The binder covers a mostly β-strand surface of a ketosteroid isomerase-like protein from Propionibacteriaceae, together with neighboring loop residues and a small part of a helix. Alanine, isoleucine and proline side chains lie here alongside acidic glutamates. The binder is a nanobody (VHH), numbered sequentially along its chain rather than by an antibody scheme. All structures and outcomes are computed, so statements about binding describe predicted interface quality, untested by experiment.

Target sequence: MSDAEDVLAAARRRAEALSTGDADGLRASMHEECRWTSFAGLVLDRDDYIRRNTTTVGWAAQEIVQPLIRVIGDCAVLTGTVIDIVAGAGGEPEEFRLLITMTWIRDSGRWRLLAGHAGPRLRAAAED

Starting design: EVQLVESGGGLVQAGGSLRLSCVASGITLSPIYNAWYRQPPGNERDWVATIIYDKLYYADSVKGRFTVSRDNAKNTLYLQMNSLEPEDTATYYCWDRDNKIWGQGTLVTVSS

In the starting model, binder W47, T50, I52 and Y57 gather around target P93, with I52 and Y57 also reaching target A60. Binder Y33 rests on target I85, and binder Y37 hydrogen-bonds to target E92. Binder K55 hydrogen-bonds to the backbone of target S19 and W59, while binder R97 forms salt bridges with target E63 and E95. Substitutions always refer to the binder, and each mutant is built from and compared with the best design so far.

T50->P, in CDR2, is strongly disfavored by the calculation. The threonine lies against target P93, whereas the mutant yields no reliable binding mode. Proline removes a backbone NH and restricts backbone geometry, which may disturb the strand that presents this part of the binder.

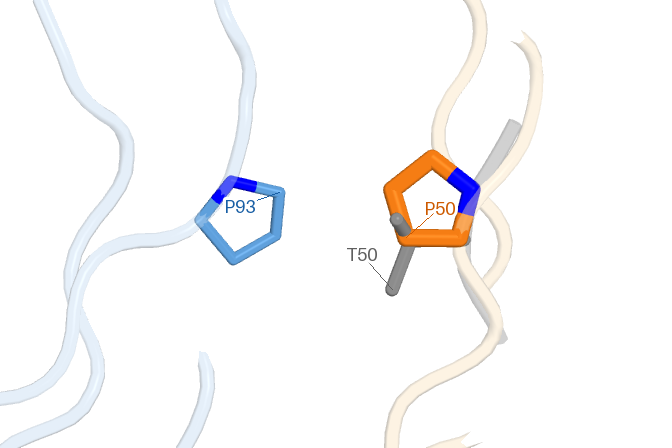
T50->P near target P93, with the mutant laid onto the earlier design's pose, the old side chain in gray, the new one in orange and target residues in blue. The close-ups each come from a single predicted structure, whose polar contacts are dashed; the text goes by what most predictions agree on, which may be fewer bonds.

K100->Y, in CDR3, is predicted to be neutral. Neither the lysine nor the tyrosine keeps a consistent contact with the target, which probably explains why exchanging a charge for an aromatic ring matters so little. K100 is retained.

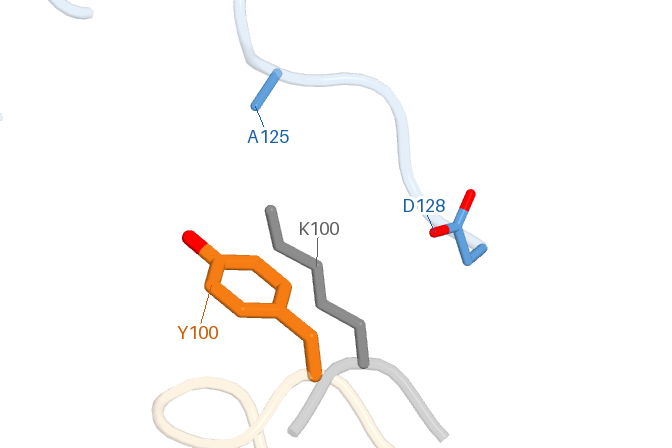
K100->Y, drawn with target A125 and D128.

For R97->S with K100->I, both in CDR3, the predicted effect is strongly negative. The mutant cannot be placed on the target with confidence. Serine is too short and lacks the charge to replace the salt bridges from R97 to target E63 and E95, while K100 has no lasting contact to lose. The arginine is therefore the likelier cause, although this pair does not separate the substitutions.

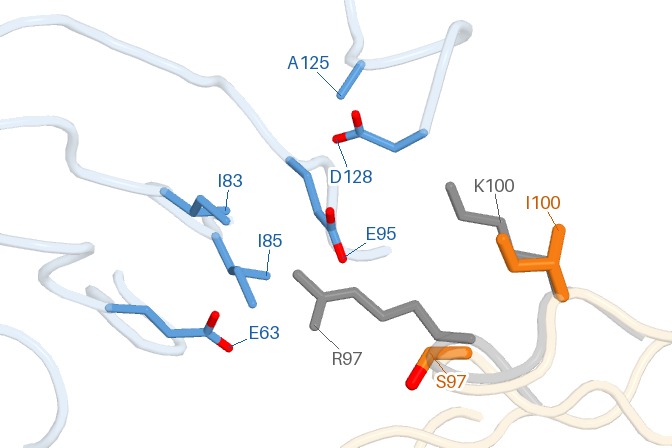
R97->S and K100->I laid onto the earlier design's pose, with target E63, I83, I85, E95, A125 and D128.

The combination of I32->V in CDR1 and Y57->F in CDR2 is favored by the calculation. V32 only grazes target E63, as the isoleucine does. F57 keeps the tyrosine's packing on target A60 and P93, a nonpolar pair that suits a ring without a hydroxyl. Elsewhere, binder Y33 gains contact with target E95. The benefit cannot be assigned to either substitution alone, and both are carried forward in the best design so far.

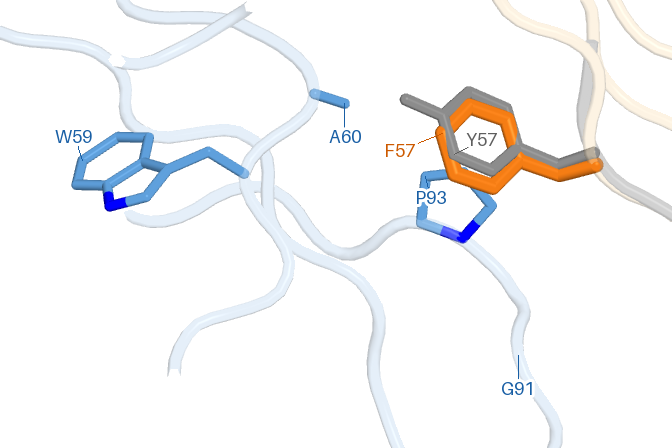
Y57->F, drawn with target W59, A60, G91 and P93.

K55->I in CDR2, paired with R97->S, is predicted to be highly deleterious. No dependable pose emerges. In the parent, K55 lies against target A60 and donates hydrogen bonds to the backbone of target S19 and W59, which an isoleucine side chain cannot do. The serine again removes the charge facing target E63 and E95. With polar contacts removed at both sites, the share of each is unresolved.

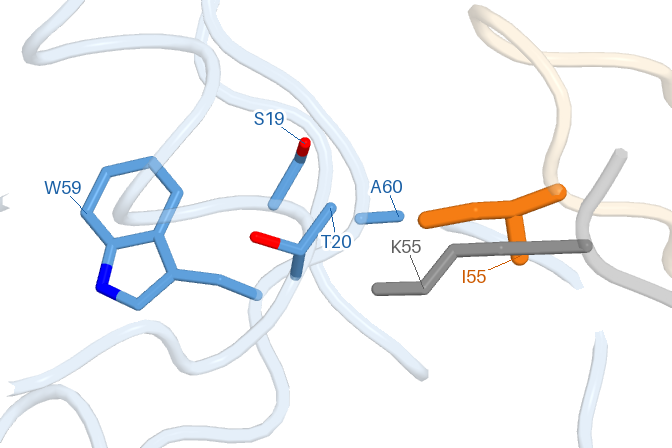
K55->I, drawn with target S19, T20, W59 and A60.

The calculation strongly disfavors I52->Y combined with K55->R, both in CDR2. The model no longer settles on a credible complex. I52 sits among target A60, I85 and P93, where a tyrosine ring may be too large. Arginine preserves the charge of K55 but changes its reach and hydrogen-bonding geometry, so either substitution could contribute.

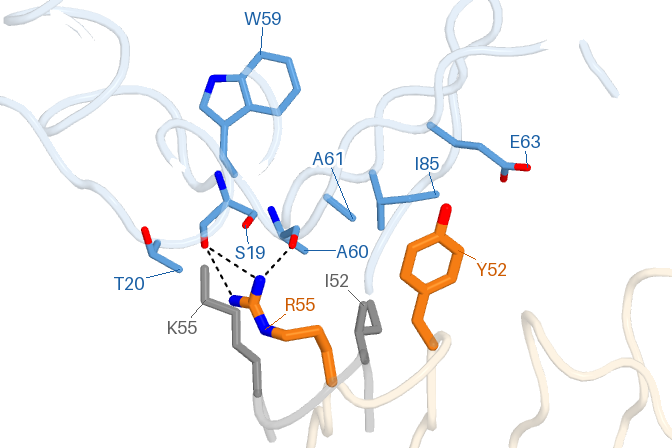
I52->Y and K55->R, drawn with target S19, T20, W59, A60, A61, E63 and I85.

F57->G has a large negative predicted effect. With the ring gone, the packing on target A60 and P93 disappears, the binder shifts, and binder R97 no longer lies against target E95. The ring appears to help set the orientation of the whole binder, although the added flexibility of glycine may also play a part.

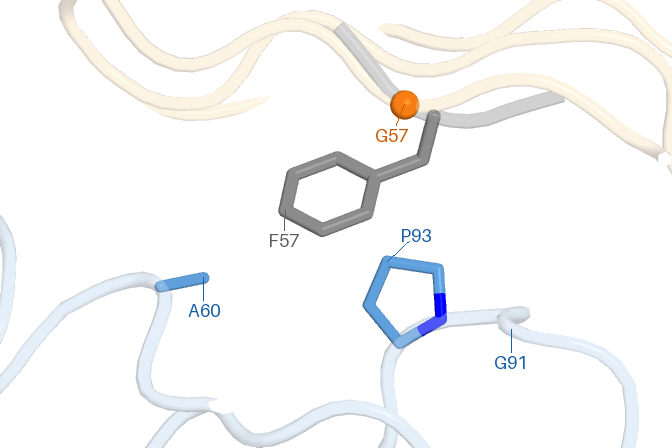
F57->G, drawn with target A60, G91 and P93.

R97->V is heavily disfavored by the calculation. A short, uncharged valine cannot pair with target E63 and E95, and the mutant has no trustworthy pose. Because this substitution stands alone, it shows that replacing the arginine is enough to undo the modelled interface. It also supports the inference that R97->S is a major liability in the earlier pairs.

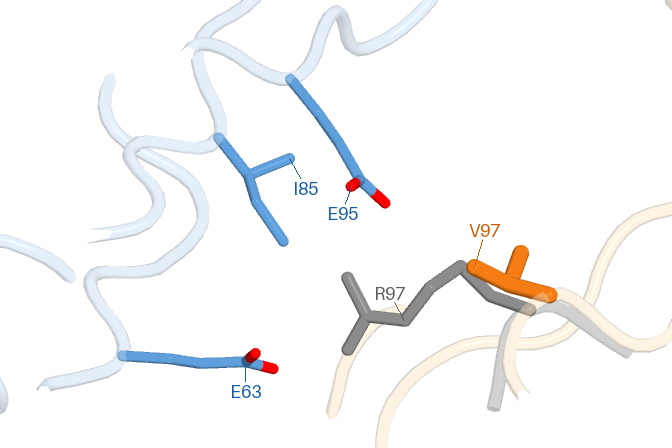
R97->V laid onto the earlier design's pose, with target E63, I85 and E95.

On its own, K55->R is predicted to be neutral. The arginine rests against target S19, giving up the lysine's backbone hydrogen bonds to target S19 and W59 and its contact with target A60. Those particular bonds thus seem dispensable, at least with another long, basic side chain in place. The result also points to I52->Y as the more likely problem in the earlier pairing. K55 stays.

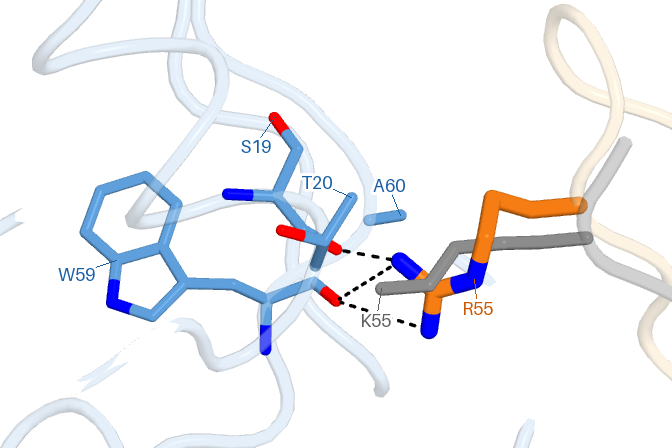
K55->R, drawn with target S19, T20, W59 and A60.

Together, Y33->E in CDR1 and Y53->I in CDR2 are predicted to be strongly deleterious. Y33 packs against target I85 and E95, whereas the glutamate loses that packing and brings a negative charge close to E95. Position 53 makes only marginal contact with target A61 before and after. Charge repulsion and the missing ring at 33 offer a plausible explanation, though the two substitutions are not tested separately.

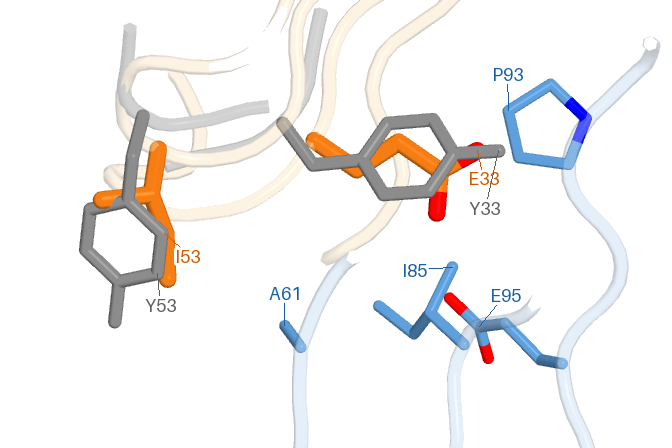
Y33->E and Y53->I, drawn with target A61, I85, P93 and E95.

For Y53->W with K55->I, the predicted effect is negative. The larger ring at 53 still only brushes target A61. I55 makes nonpolar contact with target S19 and A60 but has neither the lysine's charge nor its hydrogen bonds. Since arginine is tolerated without those bonds, the loss of a long, polar side chain may matter more than the bonds themselves. A cost from the tryptophan cannot be excluded.

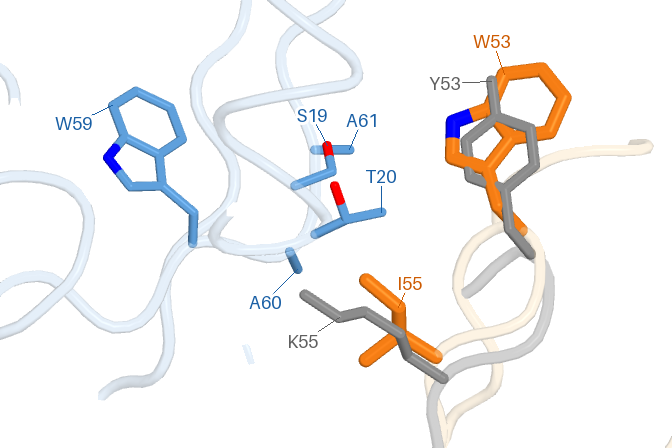
Y53->W and K55->I, drawn with target S19, T20, W59, A60 and A61.

T50->W is disfavored by the calculation. Tryptophan meets target P93, as threonine does, but finds no additional partner, and binder Y33 loses its contact with target E95. The extra bulk may disturb neighboring side chains, although the contacts do not establish a cause.

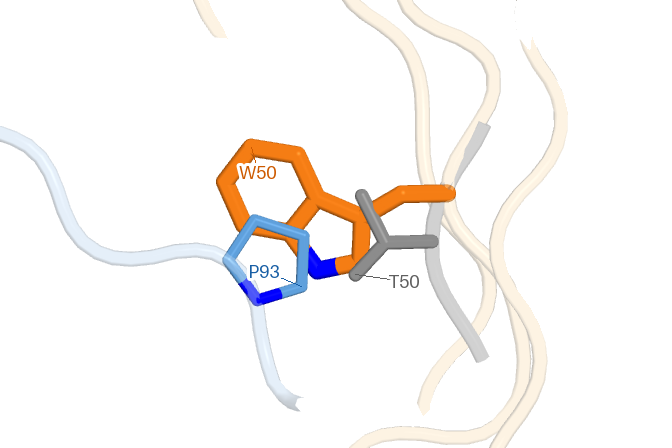
T50->W, drawn with target P93.

I52->V is predicted to be beneficial. Valine, smaller by one methylene group, keeps the contacts with target A60, I85 and P93. Around it, binder Y33 moves its packing from target E95 to P93, and binder Y37 regains the packing on target E92 seen in the starting model. A smaller branched side chain may let the surfaces settle together more closely, consistent with the poor result for the pair containing tyrosine here. V52 joins V32 and F57 in the best design so far.

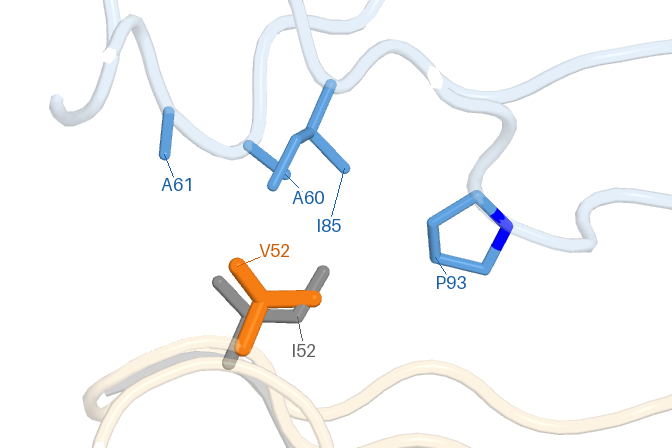
I52->V, drawn with target A60, A61, I85 and P93.

The predicted effect of V32->N with Y53->I is negative. Position 32 remains at the fringe of target E63 and I85. Y53, which now packs against target A61, gives way to an isoleucine that scarcely reaches it, and binder R97 loses its salt bridge to target E63. These peripheral positions may help support the central contacts, but which substitution is responsible remains open.

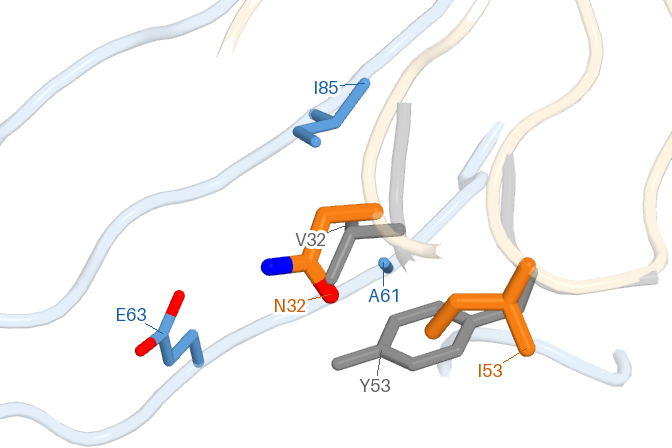
V32->N and Y53->I, drawn with target A61, E63 and I85.

T50->L is predicted to be highly deleterious. The threonine's contact with target P93 gives way to an uncertain pose, even though leucine is chemically suited to packing on proline. Size alone does not explain this, because the larger tryptophan retains a pose in the earlier background. The site may depend on the particular shape or hydroxyl of threonine.

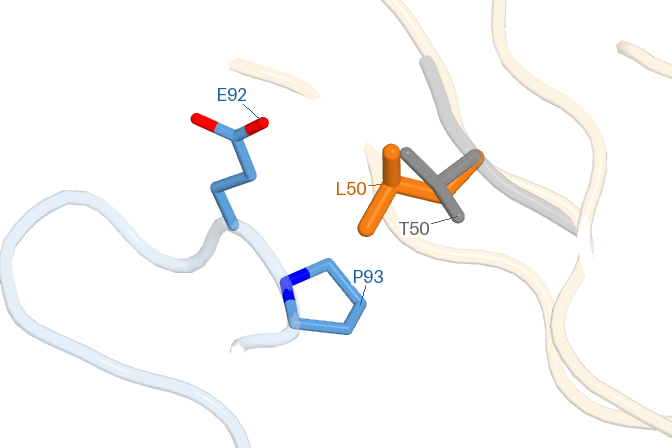
T50->L laid onto the earlier design's pose, with target E92 and P93.

Y33->F together with T50->G is disfavored by the calculation. F33 keeps the packing on target I85 and P93 but lacks the hydroxyl with which Y33 now hydrogen-bonds to the P93 backbone. G50 no longer holds contact with P93. Binder F57 gains contact with target A87, which apparently does not compensate, and either substitution could account for the decline.

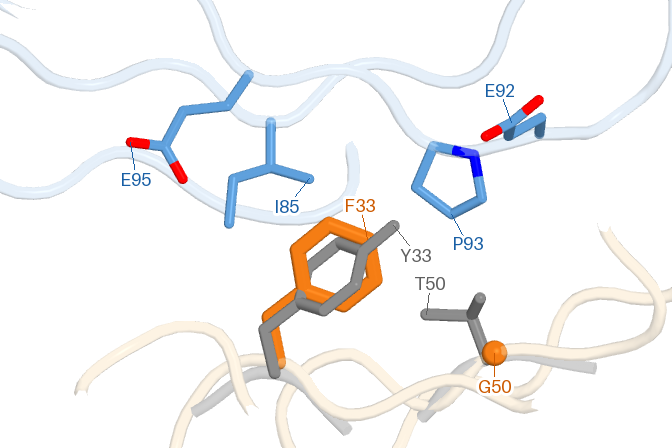
Y33->F and T50->G, drawn with target I85, E92, P93 and E95.

The best design overall carries I32->V, I52->V and Y57->F. The calculation favors it over the starting design by a large margin, and its predicted interface is moderately confident.

Final design: EVQLVESGGGLVQAGGSLRLSCVASGITLSPVYNAWYRQPPGNERDWVATIVYDKLFYADSVKGRFTVSRDNAKNTLYLQMNSLEPEDTATYYCWDRDNKIWGQGTLVTVSS

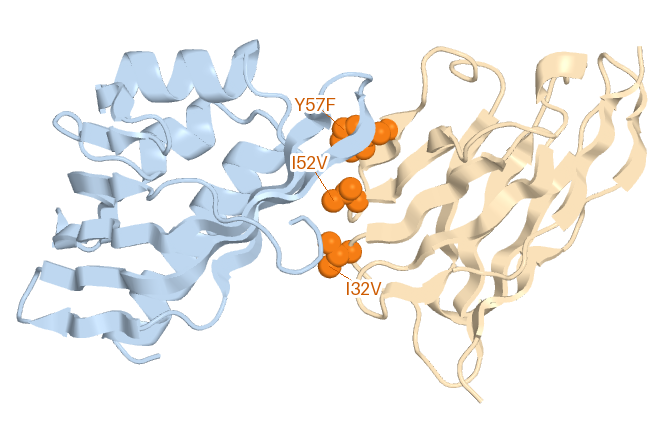
The final complex, with the target in pale blue, the binder in pale orange and the side chains that differ from the start as orange spheres.

For this target, the predictions favor close packing on the nonpolar patch formed by A60, I85 and P93, with a positive charge beside E63 and E95. On the binder, that means arginine at 97, an aromatic ring at 57 and a compact branched side chain at 52, where valine is preferred to isoleucine. Threonine at 50 is favored over every replacement tried. Tyrosine at 33 supplies both packing and a hydrogen bond to the target backbone, although its replacements are tested only in pairs, as are those of V32 and Y53. Position 55 accepts lysine or arginine, and position 100 accepts lysine or tyrosine. Binder framework residues Y37 and W47 contact the target's G91 to P93 stretch, but neither is varied.

The predictions argue against removing the charge at 97 or the ring at 57, and against proline, leucine or tryptophan at 50. On the weaker evidence of paired substitutions, they also discourage a bulky ring at 52, an acidic residue at 33 near target E95, glycine at 50, and isoleucine at 53 or 55.